Interviewer: What are the two starting sequences?

Designer: The target is the C-terminal domain of beta-galactosidase from Pediococcus pentosaceus: MDKYSLRDSQIPFENTDAHLSVQVRQDERQKYYFITNYTDNKQIALFKDSYTEMLSGNSLNGSTTLEPYQVIVATKD
The binder is a nanobody, numbered sequentially along the chain shown: EVQLVESGGGLVQAGESLRLSCAASGSISGFTYMGWYRQPPGKQREGVAAIIIGGYTLYAESVKGRFAISKANAKNTVYLQMNSLRPEDTAVYYCKVKHRGIYYWGQGTQVTVSS

Interviewer: Where does the binder sit, and how do we know?

Designer: We only know by computation: structures and outcomes here are all predicted, none measured. The site has a greasy part, target Phe34, Met54, Leu55, Val71 and Val73, beside a charged part, target Arg25, Asp27, Glu28 and Arg29. In the binder's second loop (CDR2), Ile52 and Tyr56 cover greasy residues, Leu58 touches Met54 and Leu55, and Ile53 lies along Arg25 to Asp27 and Tyr32. Thr32 in CDR1 and Lys98 in CDR3 both bond to Asp27, and Tyr33 in CDR1 rests on Met54.

Interviewer: Which direction does predicted binding move with alanine in place of Ile52 and threonine in place of Leu58?

Designer: Downward, by a lot, so the start remains the running best. Ile52 touches target Phe34, Met54 and Val73, and Leu58 touches Met54 and Leu55. The mutant gets no reliable placement, so it has no new contacts to read. Both edits remove greasy bulk, which probably hurts, but the pair can't be separated.

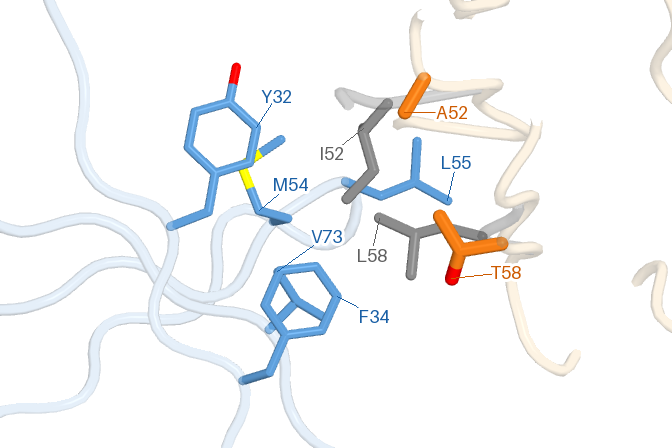
Alanine for Ile52 and threonine for Leu58, laid onto the earlier pose near target Tyr32, Phe34, Met54, Leu55 and Val73; old side chains are gray, new ones orange, the target blue. In every panel, a dashed line is a polar contact in that particular model; the text follows the consensus of the predictions, so the two can differ.

Interviewer: Does threonine in place of Leu58, alone, raise, lower or preserve predicted binding?

Designer: It lowers it greatly, and the start stands. This single edit is enough to lose a dependable pose. Threonine is smaller and more polar than leucine, so it likely covers target Met54 and Leu55 poorly.

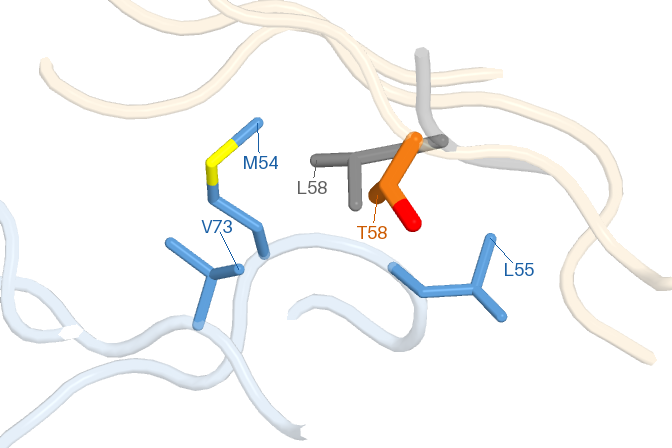
Threonine in place of Leu58, with target Met54, Leu55 and Val73.

Interviewer: Does lysine in place of Tyr56 confer improved predicted recognition?

Designer: No, recognition worsens greatly, and the edit is dropped. Tyr56, in CDR2, lies against target Phe34 and Val73. The model can't place the mutant with confidence. A likely reason is that lysine swaps an aromatic ring for a charged chain beside greasy residues.

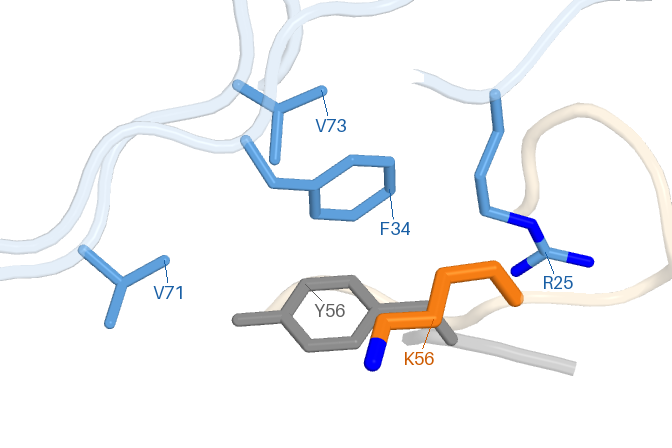
Lysine in place of Tyr56, near target Arg25, Phe34, Val71 and Val73.

Interviewer: I'm deciding whether to order the mutant with valine in place of Ile52 and leucine in place of Ile53. Is it predicted to bind better or worse than the running best?

Designer: Worse, by a wide margin; the start stays. Ile52 faces target Phe34, Met54 and Val73, while Ile53 spans Arg25, Gln26, Asp27 and Tyr32. No trustworthy pose comes back. Valine is a little smaller than isoleucine and may fill the greasy site less well, but either edit could be to blame.

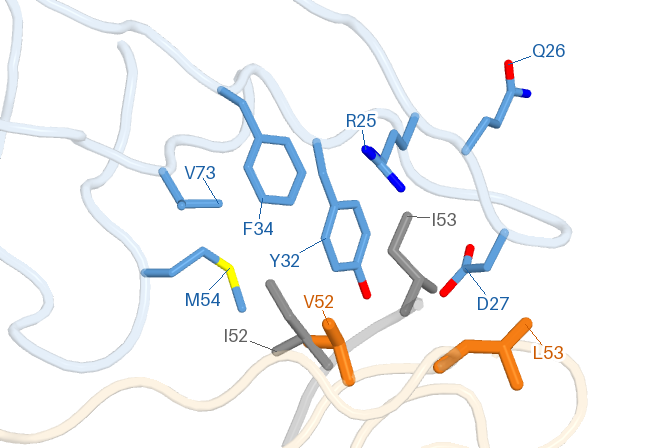
Valine for Ile52 and leucine for Ile53, laid onto the earlier pose by target Arg25, Gln26, Asp27, Tyr32, Phe34, Met54 and Val73.

Interviewer: Which direction does predicted binding move with tyrosine in place of Ala50 and methionine in place of Ile52?

Designer: Sharply downward, so neither edit is kept. Ala50 only grazes target Leu55, whereas Ile52 is a main greasy contact. The pose is again unreliable. Tyrosine is far bulkier than alanine and may crowd the loop, though the methionine could equally be at fault.

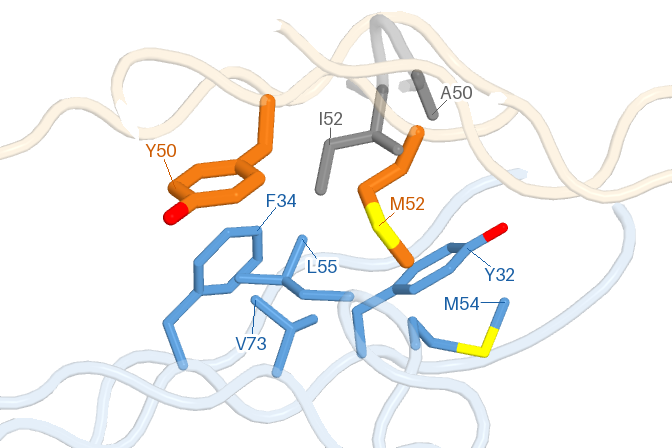
Tyrosine for Ala50 and methionine for Ile52, with target Tyr32, Phe34, Met54, Leu55 and Val73.

Interviewer: Do glycine in place of Thr32 and isoleucine in place of Tyr103 raise, lower or preserve predicted binding?

Designer: They lower it, though less drastically than the earlier mutants, and the start holds. Thr32 hydrogen-bonds to target Asp27; glycine has no side chain to do so and makes no lasting contact. Tyr103, in CDR3, loses a slight touch on Gln30, and Leu58 lets go of Leu55. The lost bond is a plausible cause, but the edits came together.

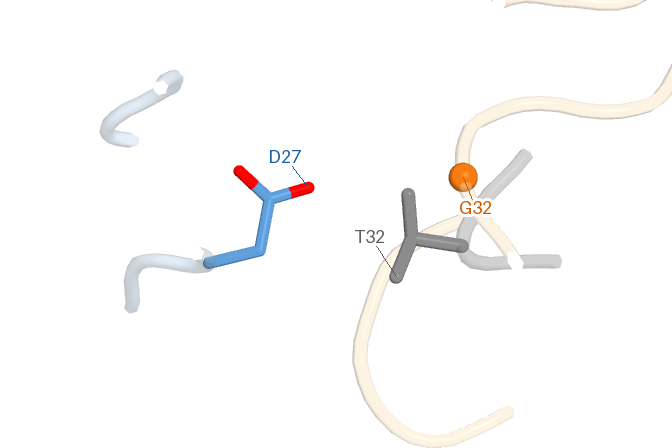
Glycine in place of Thr32, beside target Asp27.

Interviewer: Do leucine in place of Ile53 and leucine in place of Lys98 together confer improved predicted recognition?

Designer: Yes, recognition improves, and both leucines carry forward in the new running best. Leu53 gives up target Asp27 but reaches Phe34. Leu98 loses lysine's salt bridge to Asp27 and its bond to Gln30, and lies against Asp27, Glu28 and Arg29. The backbones of Arg100 and Gly101 gain hydrogen bonds to Glu28 and Arg29, and Thr32 switches its bond from Asp27 to Glu28. Perhaps these gains outweigh the lost salt bridge; credit stays with the pair.

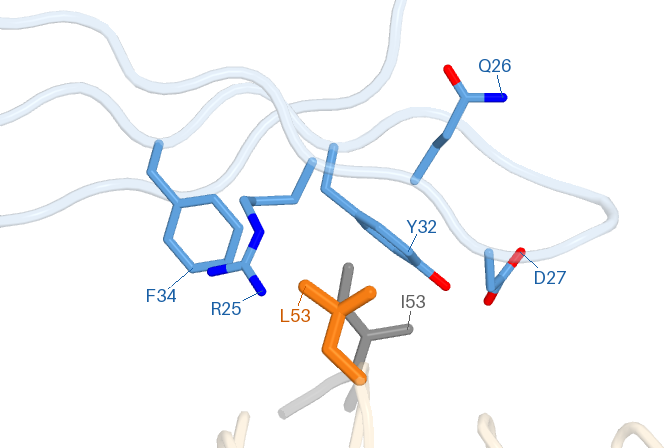
Leucine in place of Ile53, with target Arg25, Gln26, Asp27, Tyr32 and Phe34.

Interviewer: I'm deciding whether to order the mutant with isoleucine in place of Leu53 and glutamate in place of Gly101. Is it predicted to bind better or worse than the running best?

Designer: Much worse, so the two leucines stay. Ile53 trades target Phe34 for Asp27 again, and Leu98 loses Asp27. Residue 101 keeps its backbone bonds, but the new glutamate sits against Glu28, where like charges may repel. Most contacts survive, so they don't fully explain so large a drop.

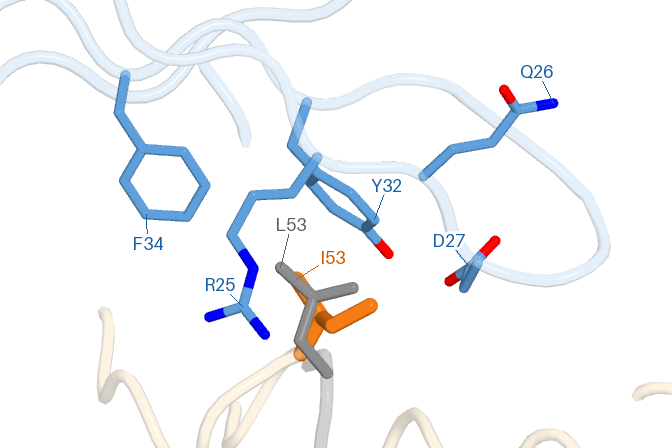
Isoleucine in place of Leu53, with target Arg25, Gln26, Asp27, Tyr32 and Phe34.

Interviewer: Which direction does predicted binding move with glutamate in place of Thr32 and tryptophan in place of Tyr103?

Designer: Far downward; both edits are discarded. Thr32 bonds to target Glu28, and Tyr103 lies on Arg29. The mutant has no confident placement. Glutamate brings negative charge towards acidic Glu28 and Asp27, a likely problem, though the bulkier tryptophan may contribute.

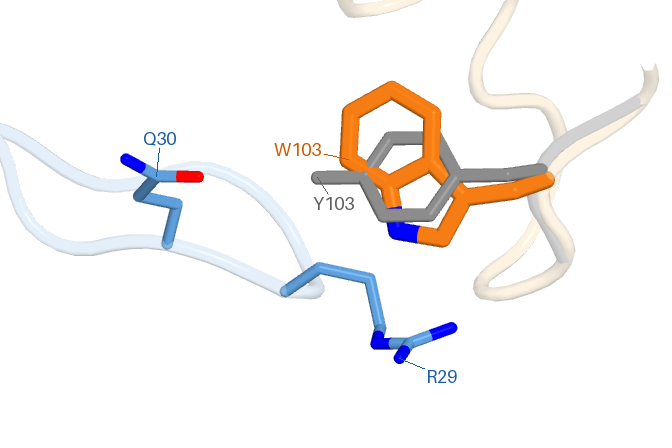
Tryptophan in place of Tyr103, laid onto the earlier pose beside target Arg29 and Gln30.

Interviewer: Do lysine in place of Leu98 and asparagine in place of Gly101 raise, lower or preserve predicted binding?

Designer: They lower it greatly, and Leu98 and Gly101 remain. Lys98 recovers its salt bridge to target Asp27, yet Gly101's backbone bonds to Glu28 and Arg29 vanish, as does Thr32's bond to Glu28. Leu53 also leaves Phe34. The salt bridge apparently doesn't repay those losses.

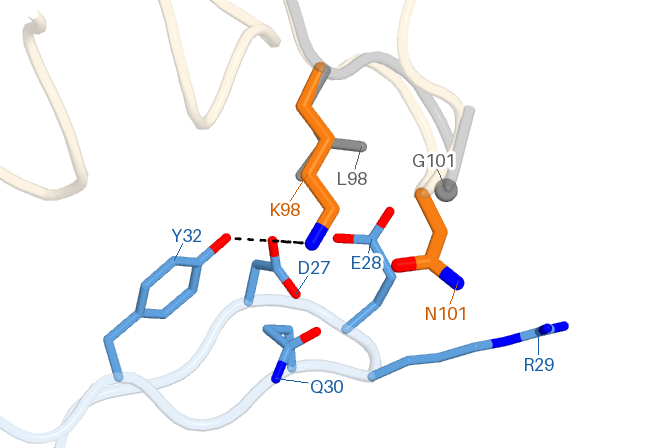
Lysine for Leu98 and asparagine for Gly101, with the old binder laid onto the new pose near target Asp27, Glu28, Arg29, Gln30 and Tyr32.

Interviewer: Do methionine in place of Tyr33 and glutamine in place of Leu53 confer improved predicted recognition?

Designer: No, recognition worsens greatly, and the running best is unchanged. Tyr33 only brushes target Tyr32 and Met54 here, but Leu53 covers Arg25, Gln26, Tyr32 and Phe34. No firm pose emerges. Polar glutamine probably suits Phe34 less than leucine does, though the methionine can't be cleared.

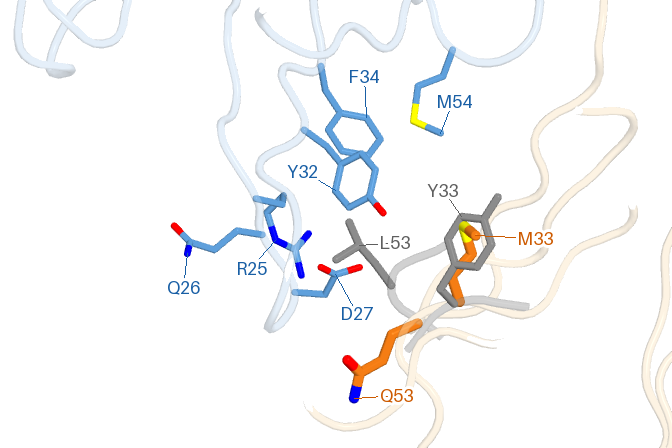
Methionine for Tyr33 and glutamine for Leu53, laid onto the earlier pose near target Arg25, Gln26, Asp27, Tyr32, Phe34 and Met54.

Interviewer: I'm deciding whether to order the mutant with histidine in place of Tyr33 and valine in place of Ala50. Is it predicted to bind better or worse than the running best?

Designer: Much worse; neither is adopted. Tyr33 grazes target Tyr32 and Met54, and Ala50 grazes Leu55. The mutant can't be placed reliably, and such light contacts don't explain why the loss is so large.

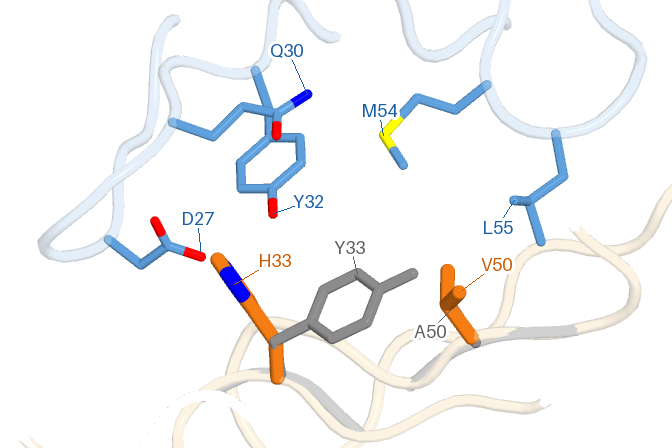
Histidine for Tyr33 and valine for Ala50, laid onto the earlier pose with target Asp27, Gln30, Tyr32, Met54 and Leu55.

Interviewer: Which direction does predicted binding move with alanine in place of Leu53 and threonine in place of Leu98?

Designer: Steeply downward, so both leucines stay. Leu53 covers target Arg25, Gln26, Tyr32 and Phe34; Leu98 covers Asp27, Glu28 and Arg29. With both cut back to smaller side chains, the pose is no longer dependable. Lost greasy bulk is the likely reason, shared between them.

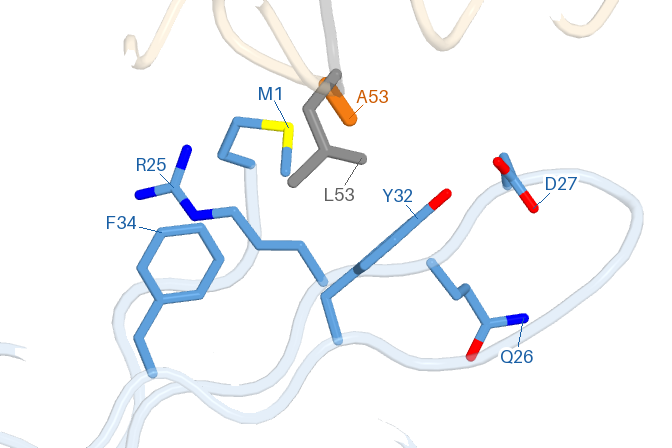
Alanine in place of Leu53, with target Met1, Arg25, Gln26, Asp27, Tyr32 and Phe34.

Interviewer: Do lysine in place of Thr32 and aspartate in place of Gly55 raise, lower or preserve predicted binding?

Designer: They raise it, and both join the running best. Lys32 gives up threonine's bond to target Glu28 and lies against Asp27. Asp55, in CDR2 where glycine had no steady contact, forms a salt bridge with Arg25. The binder also shifts, bringing framework Tyr37 into contact with Leu55 and Ser56. Each new charge meets its opposite, which probably helps, but the edits aren't tested apart.

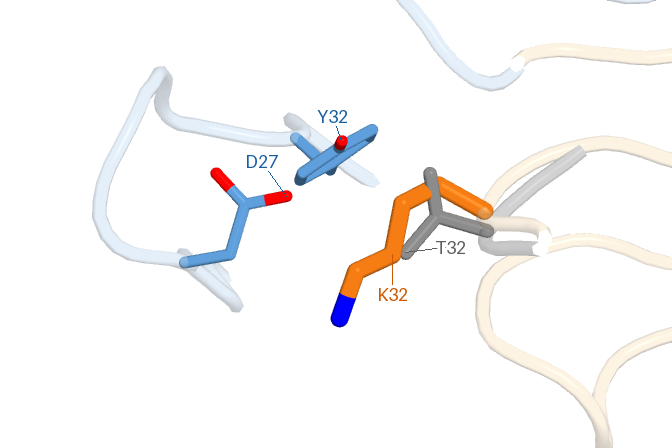
Lysine in place of Thr32, with the old binder laid onto the new pose beside target Asp27 and Tyr32.

Interviewer: Does tyrosine in place of Leu98 confer improved predicted recognition?

Designer: No, recognition worsens greatly, and Leu98 stays. In the shifted pose Leu98 only skims target Gln30, Tyr32 and Met54; Tyr98 skims Arg29, Gln30 and Tyr32. Tyr37 loses Ser56. Those small changes don't account for the size of the fall.

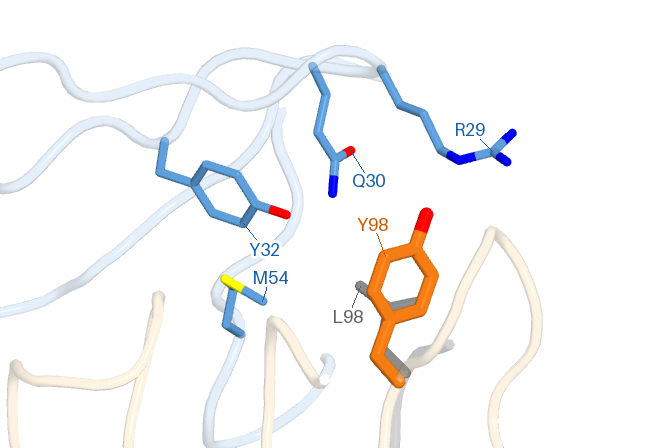
Tyrosine in place of Leu98, with target Arg29, Gln30, Tyr32 and Met54.

Interviewer: I'm deciding whether to order the mutant with glutamine in place of Leu58. Is it predicted to bind better or worse than the running best?

Designer: Better, and Gln58 is carried forward. Leu58 lies on target Leu55, Val71 and Val73; Gln58 trades that for a side-chain hydrogen bond to Val71's backbone. Tyr33 and Tyr37 also gain bonds to Met54's backbone. Those polar bonds plausibly repay the lost greasy contact.

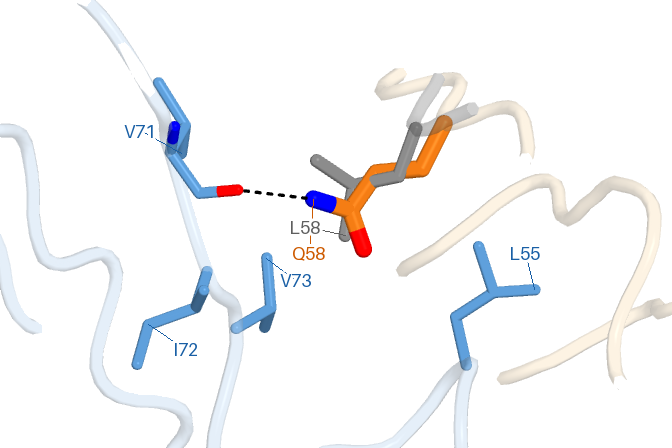
Glutamine in place of Leu58, with target Leu55, Val71, Ile72 and Val73.

Interviewer: Which direction does predicted binding move with lysine in place of Tyr33 and phenylalanine in place of Tyr56?

Designer: Far downward, so both tyrosines stay. On paper little is missing: Lys33 still bonds to target Met54's backbone, Phe56 still covers Phe34 and Val73, and Lys32 even gains a salt bridge to Asp27. Tyr37 loses its bond to Met54. The contacts don't explain the drop.

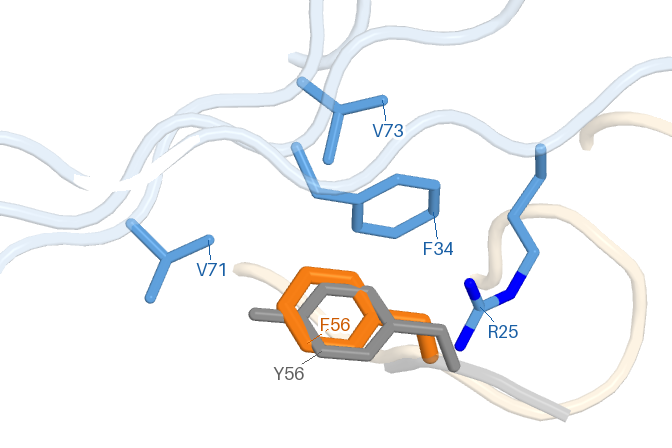
Phenylalanine in place of Tyr56, with target Arg25, Phe34, Val71 and Val73.

Interviewer: Which design finishes on top?

Designer: The one with Lys32, Leu53, Asp55, Gln58 and Leu98, predicted to be far better than the start, with a confident pose: EVQLVESGGGLVQAGESLRLSCAASGSISGFKYMGWYRQPPGKQREGVAAIILGDYTQYAESVKGRFAISKANAKNTVYLQMNSLRPEDTAVYYCKVLHRGIYYWGQGTQVTVSS

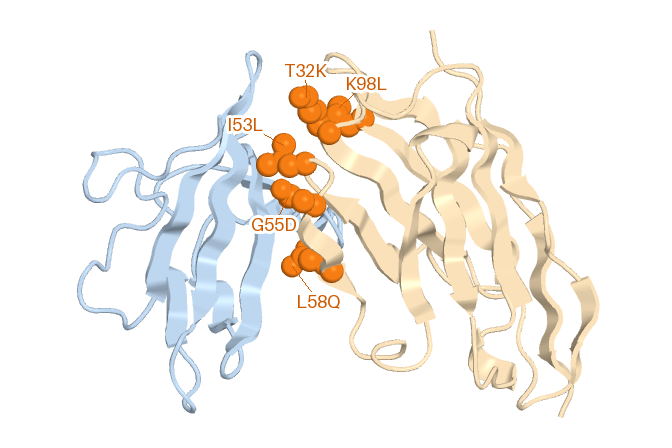
The whole final complex, target pale blue and binder pale orange, with side chains that differ from the start as orange spheres.

Interviewer: So what does this target want from a binder?

Designer: The predictions favor greasy and aromatic side chains in the middle. Keep Ile52 on target Val73: alanine, valine and methionine all fail there, though always alongside another edit. Keep Tyr56 on Phe34 and Val73; lysine alone fails, and phenylalanine fails in a pair. Leucine looks best at 53, again from paired edits. Tyr33 suits Met54, and every mutant replacing it does badly, also in pairs.

At the rim, match charges: Lys32 near Asp27 and Asp55 with Arg25 arrive together in a better design, while glutamate at 32 or 101 appears in poor ones. Position 58 favors glutamine, which reaches Val71's backbone; threonine fails there, though in an earlier pose. Leave Leu98 alone, even though its contacts are slight and don't show why it matters. One blemish remains: Arg100 sits close to target Arg29, like charge near like. Whether the design really binds is still unknown.